# Fitting a minibinder to a Nudix hydrolase domain

How does a small helical protein settle into a site where arginines, acidic side chains, exposed glycine backbone and hydrophobic patches lie close together? Covering a polar group strips away its water, so the binder must offer a replacement partner without crowding the neighbors. A Nudix hydrolase domain-containing protein poses this problem for a 64-residue minibinder. Every structure here is computed, and every binding outcome is inferred from those models rather than measured.

Target sequence: MRRWYLRLLMRLAHGYYALARGMTIGVRAACFDDEGRVFLVRHSYLPGWHLPGGGLDRDEASIDGLLRELREEGNLEATAPPVLIQVYYNRRTSRRDHVVFYRCDGVRQTAPKTPDLEIAASGFFALDALPEDTTPATRRRLAELAGSAAFDIHW

Starting binder: HYSKDLEELRSMAELAIRFFDAGNNEKGREILREMKAAAKKHVKDPEEAEIVYDLLQQLKGRIR

Each mutant is built from and compared with the baseline, the best design so far. Residues belong to the binder unless marked as the target's.

1. What do E50D and Q57H do to the starting design? In helix 3, Glu50 hydrogen-bonds to target Thr135 and Ala137, while Gln57 lies along target Gly53 to Gly55. Predicted affinity increases, and both mutations enter the baseline. Asp50 and His57 preserve the hydrogen bonds, and Glu47 gains a salt bridge to target Arg140. The shorter acid may seat the helix more comfortably, though neither mutation is tested alone.

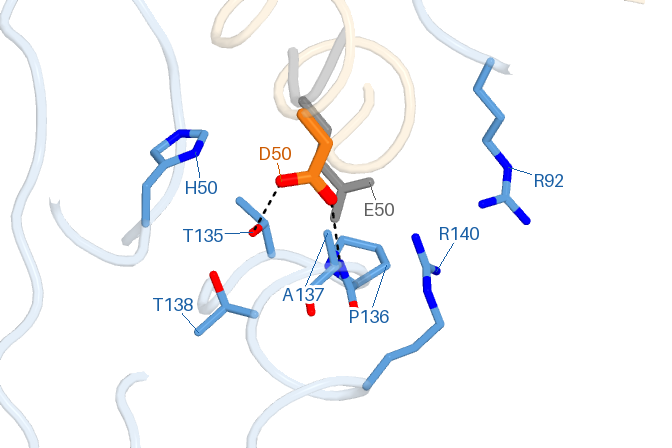
E50D near target Thr135, Pro136 and Ala137, with the old side chain gray, the new one orange and target residues blue. Here and below, any dashes link polar atoms that lie close in one sampled model; some don't hold up in repeat predictions, and the text doesn't count them.

2. How does the binder respond to V43I, A49Y and Q58G? Loop residue Val43 touches target Leu46 and Pro47. In helix 3, Ala49 meets the same proline and Gln58 rests against target Thr24 and Asp97. The calculation strongly disfavors this mutant. Ile43 loses steady contact, Tyr49 stays on the proline, and Gly58 gives up the glutamine's packing. Glycine may also loosen the helix, and tyrosine may be too bulky.

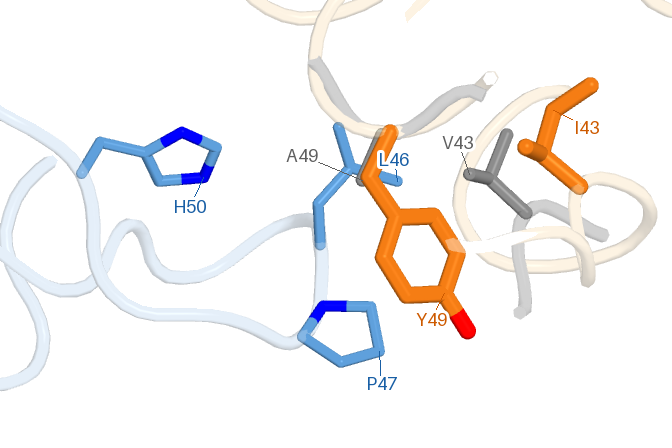
A49Y and V43I beside target Leu46, Pro47 and His50.

3. What follows from D50E with R62Y? Asp50 holds target Thr135 and Ala137, while Arg62, late in helix 3, only grazes target Thr24 and Arg58. Predicted affinity decreases sharply. Glu50 reaches target Arg28 and His50 but no longer bonds to the backbone of target Ala137, and Tyr62 makes little contact. The extra methylene may pull the acid from a better position, although the tyrosine could share the blame.

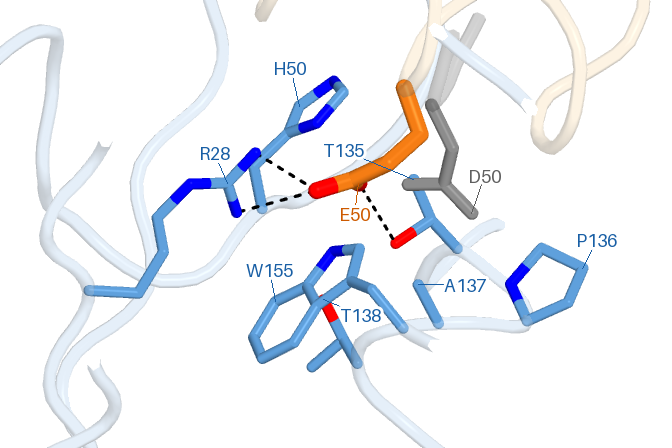
D50E among target Arg28, His50, Thr135 and Ala137.

4. Do D21Q and Q58N shift the prediction? Asp21 in helix 1 touches target Leu19, and Gln58 lies against target Thr24 and Asp97. Predicted binding is essentially unchanged, so the baseline stays. Gln21 has no steady partner, while Asn58 hydrogen-bonds to both of the glutamine's neighbors. An amide of either length seems to suit this polar spot.

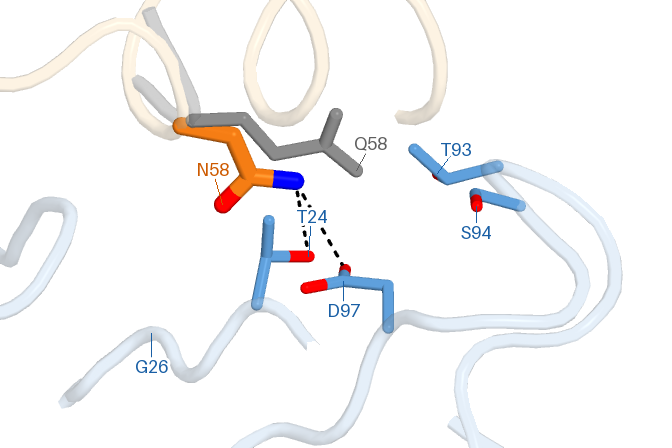
Q58N with target Thr24, Gly26 and Asp97.

5. What happens with A49F and D50Q? Ala49 sits against target Pro47, and Asp50 bonds to target Thr135 and Ala137. The pair is predicted to diminish binding greatly. The mutant cannot be placed reliably on the target, so no contacts explain the result. Crowding by the ring and loss of the negative charge are both plausible causes.

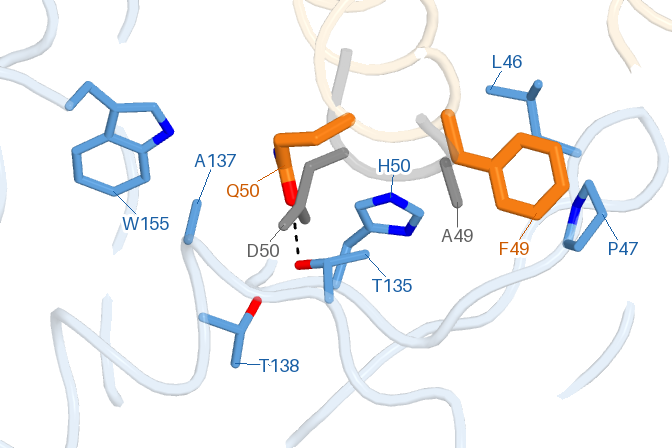
A49F and D50Q near target Pro47, Thr135 and Ala137.

6. How do Y2D and R10W fare? Tyr2, near the amino terminus, brushes target Arg92, and Arg10 in helix 1 hydrogen-bonds to the backbone of target Arg92 and Thr93. This mutant is predicted to bind much worse. Asp2 finds no steady partner, Trp10 presses against target Thr93 and Ser94, and Glu47 loses its bridge to target Arg140. The large indole may nudge the binder out of position, but its effect cannot be separated from that of Asp2.

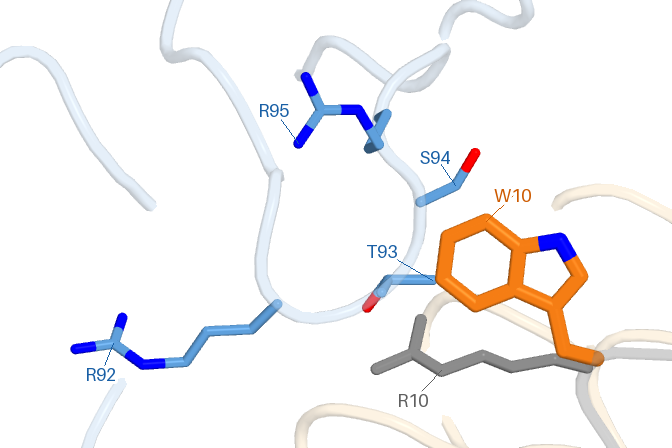
R10W beside target Arg92, Thr93 and Ser94, with the old binder overlaid on the new pose.

7. What about R10P with L56I? Arg10 has those same backbone bonds, and Leu56 in helix 3 leans on target Tyr45. The calculation shows no clear preference, and neither mutation is kept. Pro10 makes no lasting contact, Ile56 still meets the tyrosine, and Tyr2 picks up a bond to the backbone of target Thr93. The arginine's bonds appear dispensable here, perhaps because Tyr2 compensates.

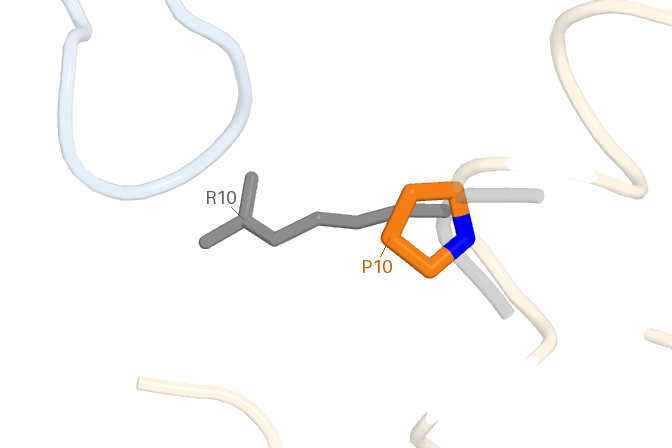
R10P, with the old binder overlaid on the new pose and no target residue near enough to draw.

8. Where do D50E and Q58D lead? Asp50 engages target Thr135 and Ala137, and Gln58 contacts target Thr24 and Asp97. Predicted affinity decreases steeply. Glu50 again trades its bond to target Ala137 for target Arg28 and His50, while Asp58 puts a negative charge beside target Asp97. Repulsion probably contributes, and a second poor result with Glu50 strengthens the case for the shorter acid.

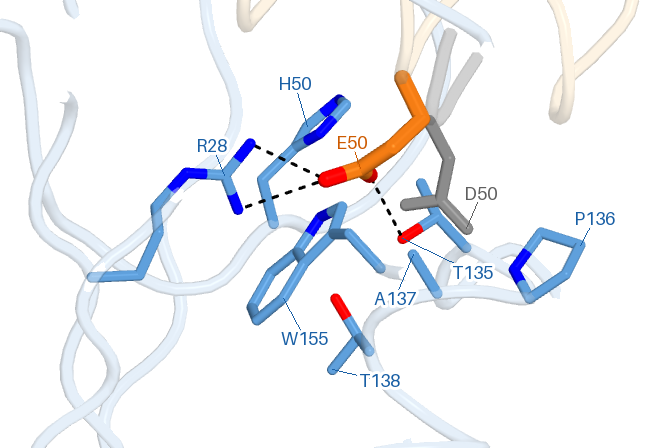
D50E with target Arg28, His50, Thr135 and Ala137.

9. What is the effect of Y53L and D54S, midway along helix 3? Tyr53 nestles among target Arg28, His43, Leu46 and His50 and bonds to the backbone of target Leu51. Asp54 forms a salt bridge with target Arg28 but lies near target Asp97. The pair is predicted to boost binding and joins the baseline. Leu53 keeps most of the packing, Ser54 hydrogen-bonds to target Arg28 and Asn90, and Asp50 leaves target Thr135 to take over the salt bridge. Together, the smaller residues may relieve crowding and repulsion while leaving the arginine paired.

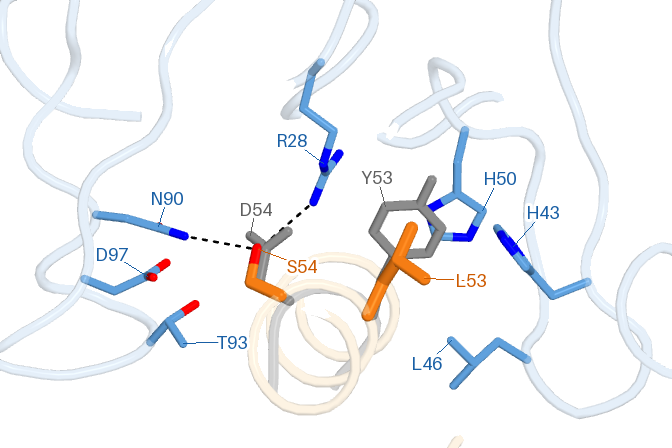
Y53L and D54S among target Arg28, His43, His50, Asn90 and Asp97.

10. How do K36S and G61K compare with this baseline? Lys36 in helix 2 lies on target Tyr45 and pairs with target Glu118, while Gly61 in helix 3 skims target Gly55 to Asp57. Binding is predicted to be far worse. Ser36 loses the salt bridge and most of the tyrosine contact, and Lys40 loses its backbone bond to that tyrosine. Lys61 touches target Gly55. A loosened helix 2 is a likely cause, though the long Lys61 may also cost something.

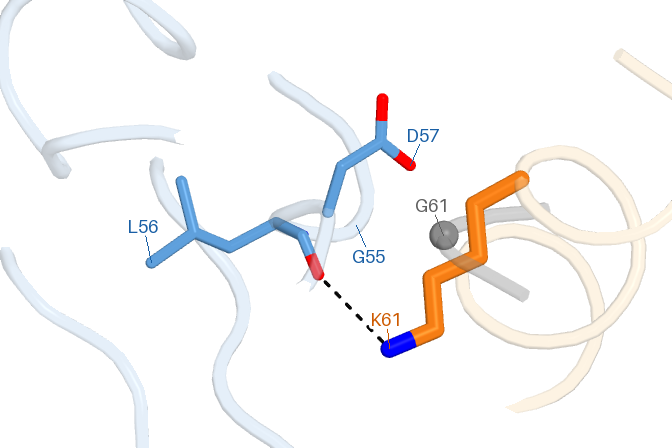
G61K beside target Gly55, Leu56 and Asp57.

11. What comes of combining R10K, V43I and L55H? Arg10 bonds to target Arg92 and Thr93, Val43 touches target Leu46 and Pro47, and Leu55 in helix 3 rests on target Thr93. Predicted affinity holds about level, leaving the baseline in place. His55 adds a hydrogen bond to that threonine's backbone, Lys10 keeps only the bond to target Arg92, and Ile43 scarcely reaches the proline. Small gains and losses may cancel.

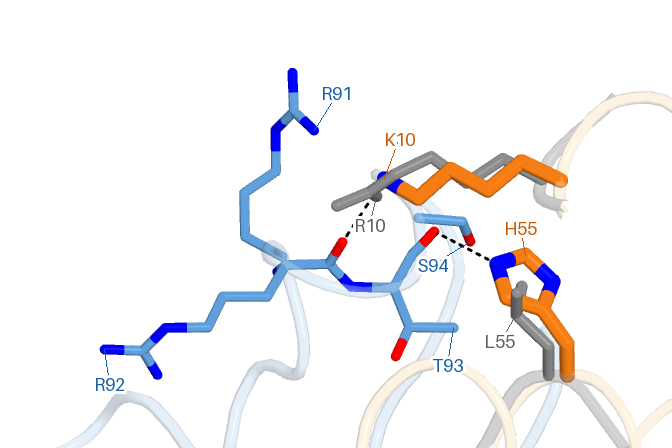
R10K and L55H near target Arg92 and Thr93.

12. Do Y2E and H57S make a difference? Tyr2 lightly contacts target Arg92, and His57 now lies against target Arg28 and Gly54. The mutant is predicted to bind about as well and is not carried forward. Glu2 forms a salt bridge with target Arg92, and Ser57 retains the glycine contact. The ring may be unnecessary, or the new bridge may offset its loss.

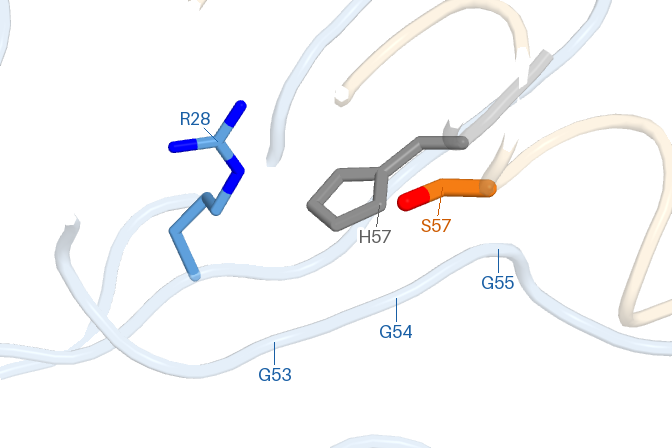
H57S with target Arg28 and Gly53 to Gly55.

13. What if V43I and L55H come with G61A? Val43 meets target Leu46 and Pro47, Leu55 meets target Thr93, and Gly61 hardly reaches target Gly55. The calculation favors this mutant, which becomes the baseline. Ile43 touches the proline, His55 bonds to the threonine's backbone, Ala61 settles against target Gly55, and His57 regains a bond to target Gly53. Alanine may fill a small gap and steady the helix. Comparison with mutant 11 points toward G61A, but that mutant also carries R10K, so the credit remains uncertain.

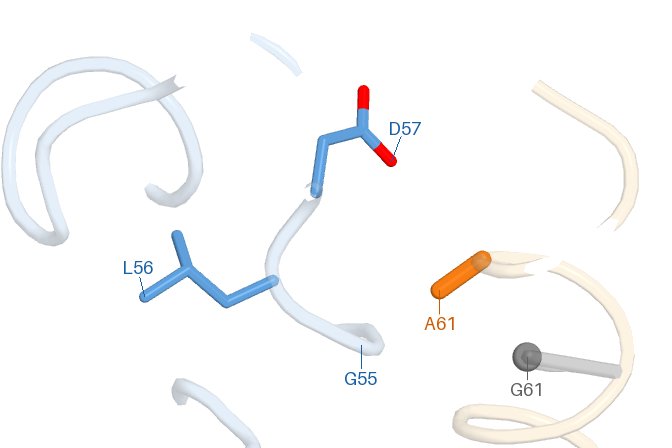
G61A beside target Gly55, Leu56 and Asp57.

14. How does the start of helix 3 take P46V, E47W and D50V? Pro46 touches target Thr135, Glu47 pairs with target Arg92 and Arg140, and Asp50 pairs with target Arg28. The mutations are predicted to diminish binding severely. No dependable bound arrangement emerges, so the new contacts are unknown. Hydrophobic replacements would presumably leave those arginines without their acidic partners.

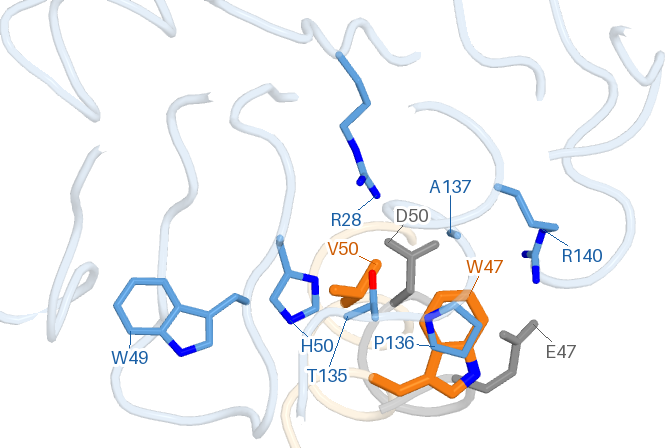
E47W and D50V near target Arg28, Pro136 and Arg140, with the mutant overlaid on the baseline's pose.

15. What do A38F and P46L bring? Ala38 in helix 2 has no regular target contact, while Pro46 rests on target Thr135. Predicted affinity decreases greatly, and the modelled placement is too uncertain to interpret. Proline often suits the first turn of a helix, so its loss may matter, but phenylalanine could also disturb the binder's own fold.

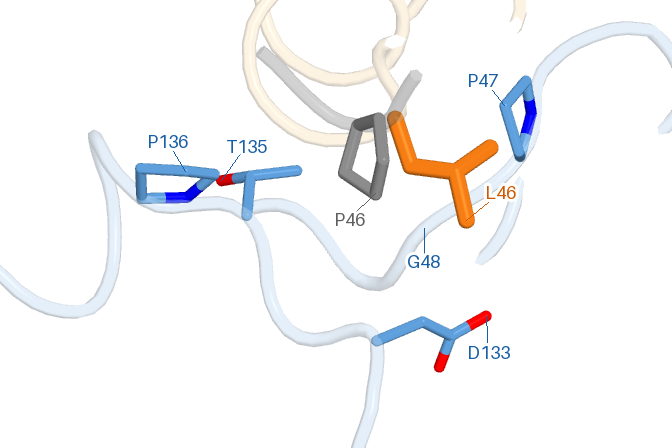
P46L near target Asp133, Thr135 and Pro136, with the mutant overlaid on the baseline's pose.

16. How does P46L behave alongside Q58H? Pro46 contacts target Thr135, and Gln58 now touches target Thr24 and hydrogen-bonds to target Ile25 and Asp97. The mutant is heavily disfavored by the calculation, again with no trustworthy contacts to inspect. Every mutant lacking Pro46 fares this way, which suggests a structural role, although each carries other mutations.

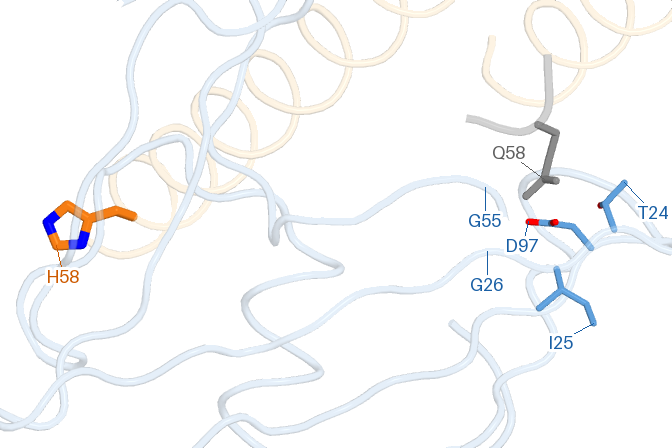
Q58H near target Thr24, Ile25 and Asp97, with the mutant overlaid on the baseline's pose.

The best design overall is mutant 13, which carries V43I, E50D, Y53L, D54S, L55H, Q57H and G61A. It is predicted to bind far better than the start, and its interface is modelled with confidence.

Final binder: HYSKDLEELRSMAELAIRFFDAGNNEKGREILREMKAAAKKHIKDPEEADIVLSHLHQLKARIR

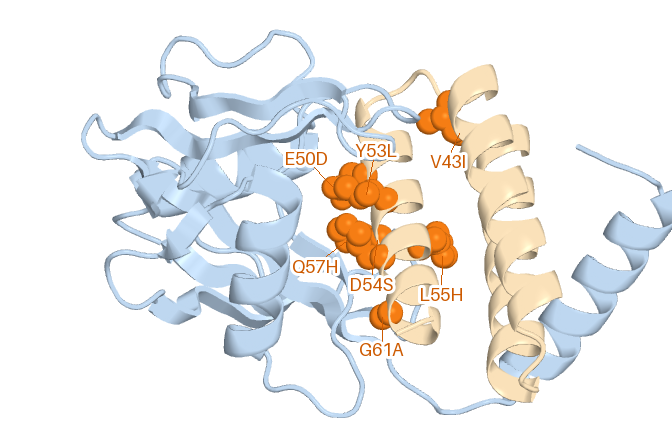
The whole final complex, with the target pale blue, the binder pale orange and side chains that differ from the start as orange spheres.

What does this target want from a binder? The predictions favor an interface carried by helix 3, beginning with Pro46 and with acids facing the target's arginines: Glu47 for target Arg92 and Arg140, and the short Asp50 for target Arg28. In the middle, they favor a moderate hydrophobic side chain at 53 together with a small, neutral hydrogen-bonding one at 54. Farther along, His55 and His57 bond to exposed target backbone, though serine appears tolerable at 57. A neutral amide suits position 58, and alanine suits 61. From helix 2, Lys36 and Lys40 hold target Tyr45, with Lys36 also pairing with target Glu118.

The predictions disfavor mutants that replace Pro46, put an aromatic ring at 49 or tryptophan at 10, lengthen or neutralize Asp50, or shorten Lys36 while placing lysine at 61. The same goes for those with glycine, histidine or aspartate at 58, beside target Asp97. Because every mutant combines mutations, the firmest of these preferences are the ones that recur: proline at 46, aspartate at 50 and an amide at 58.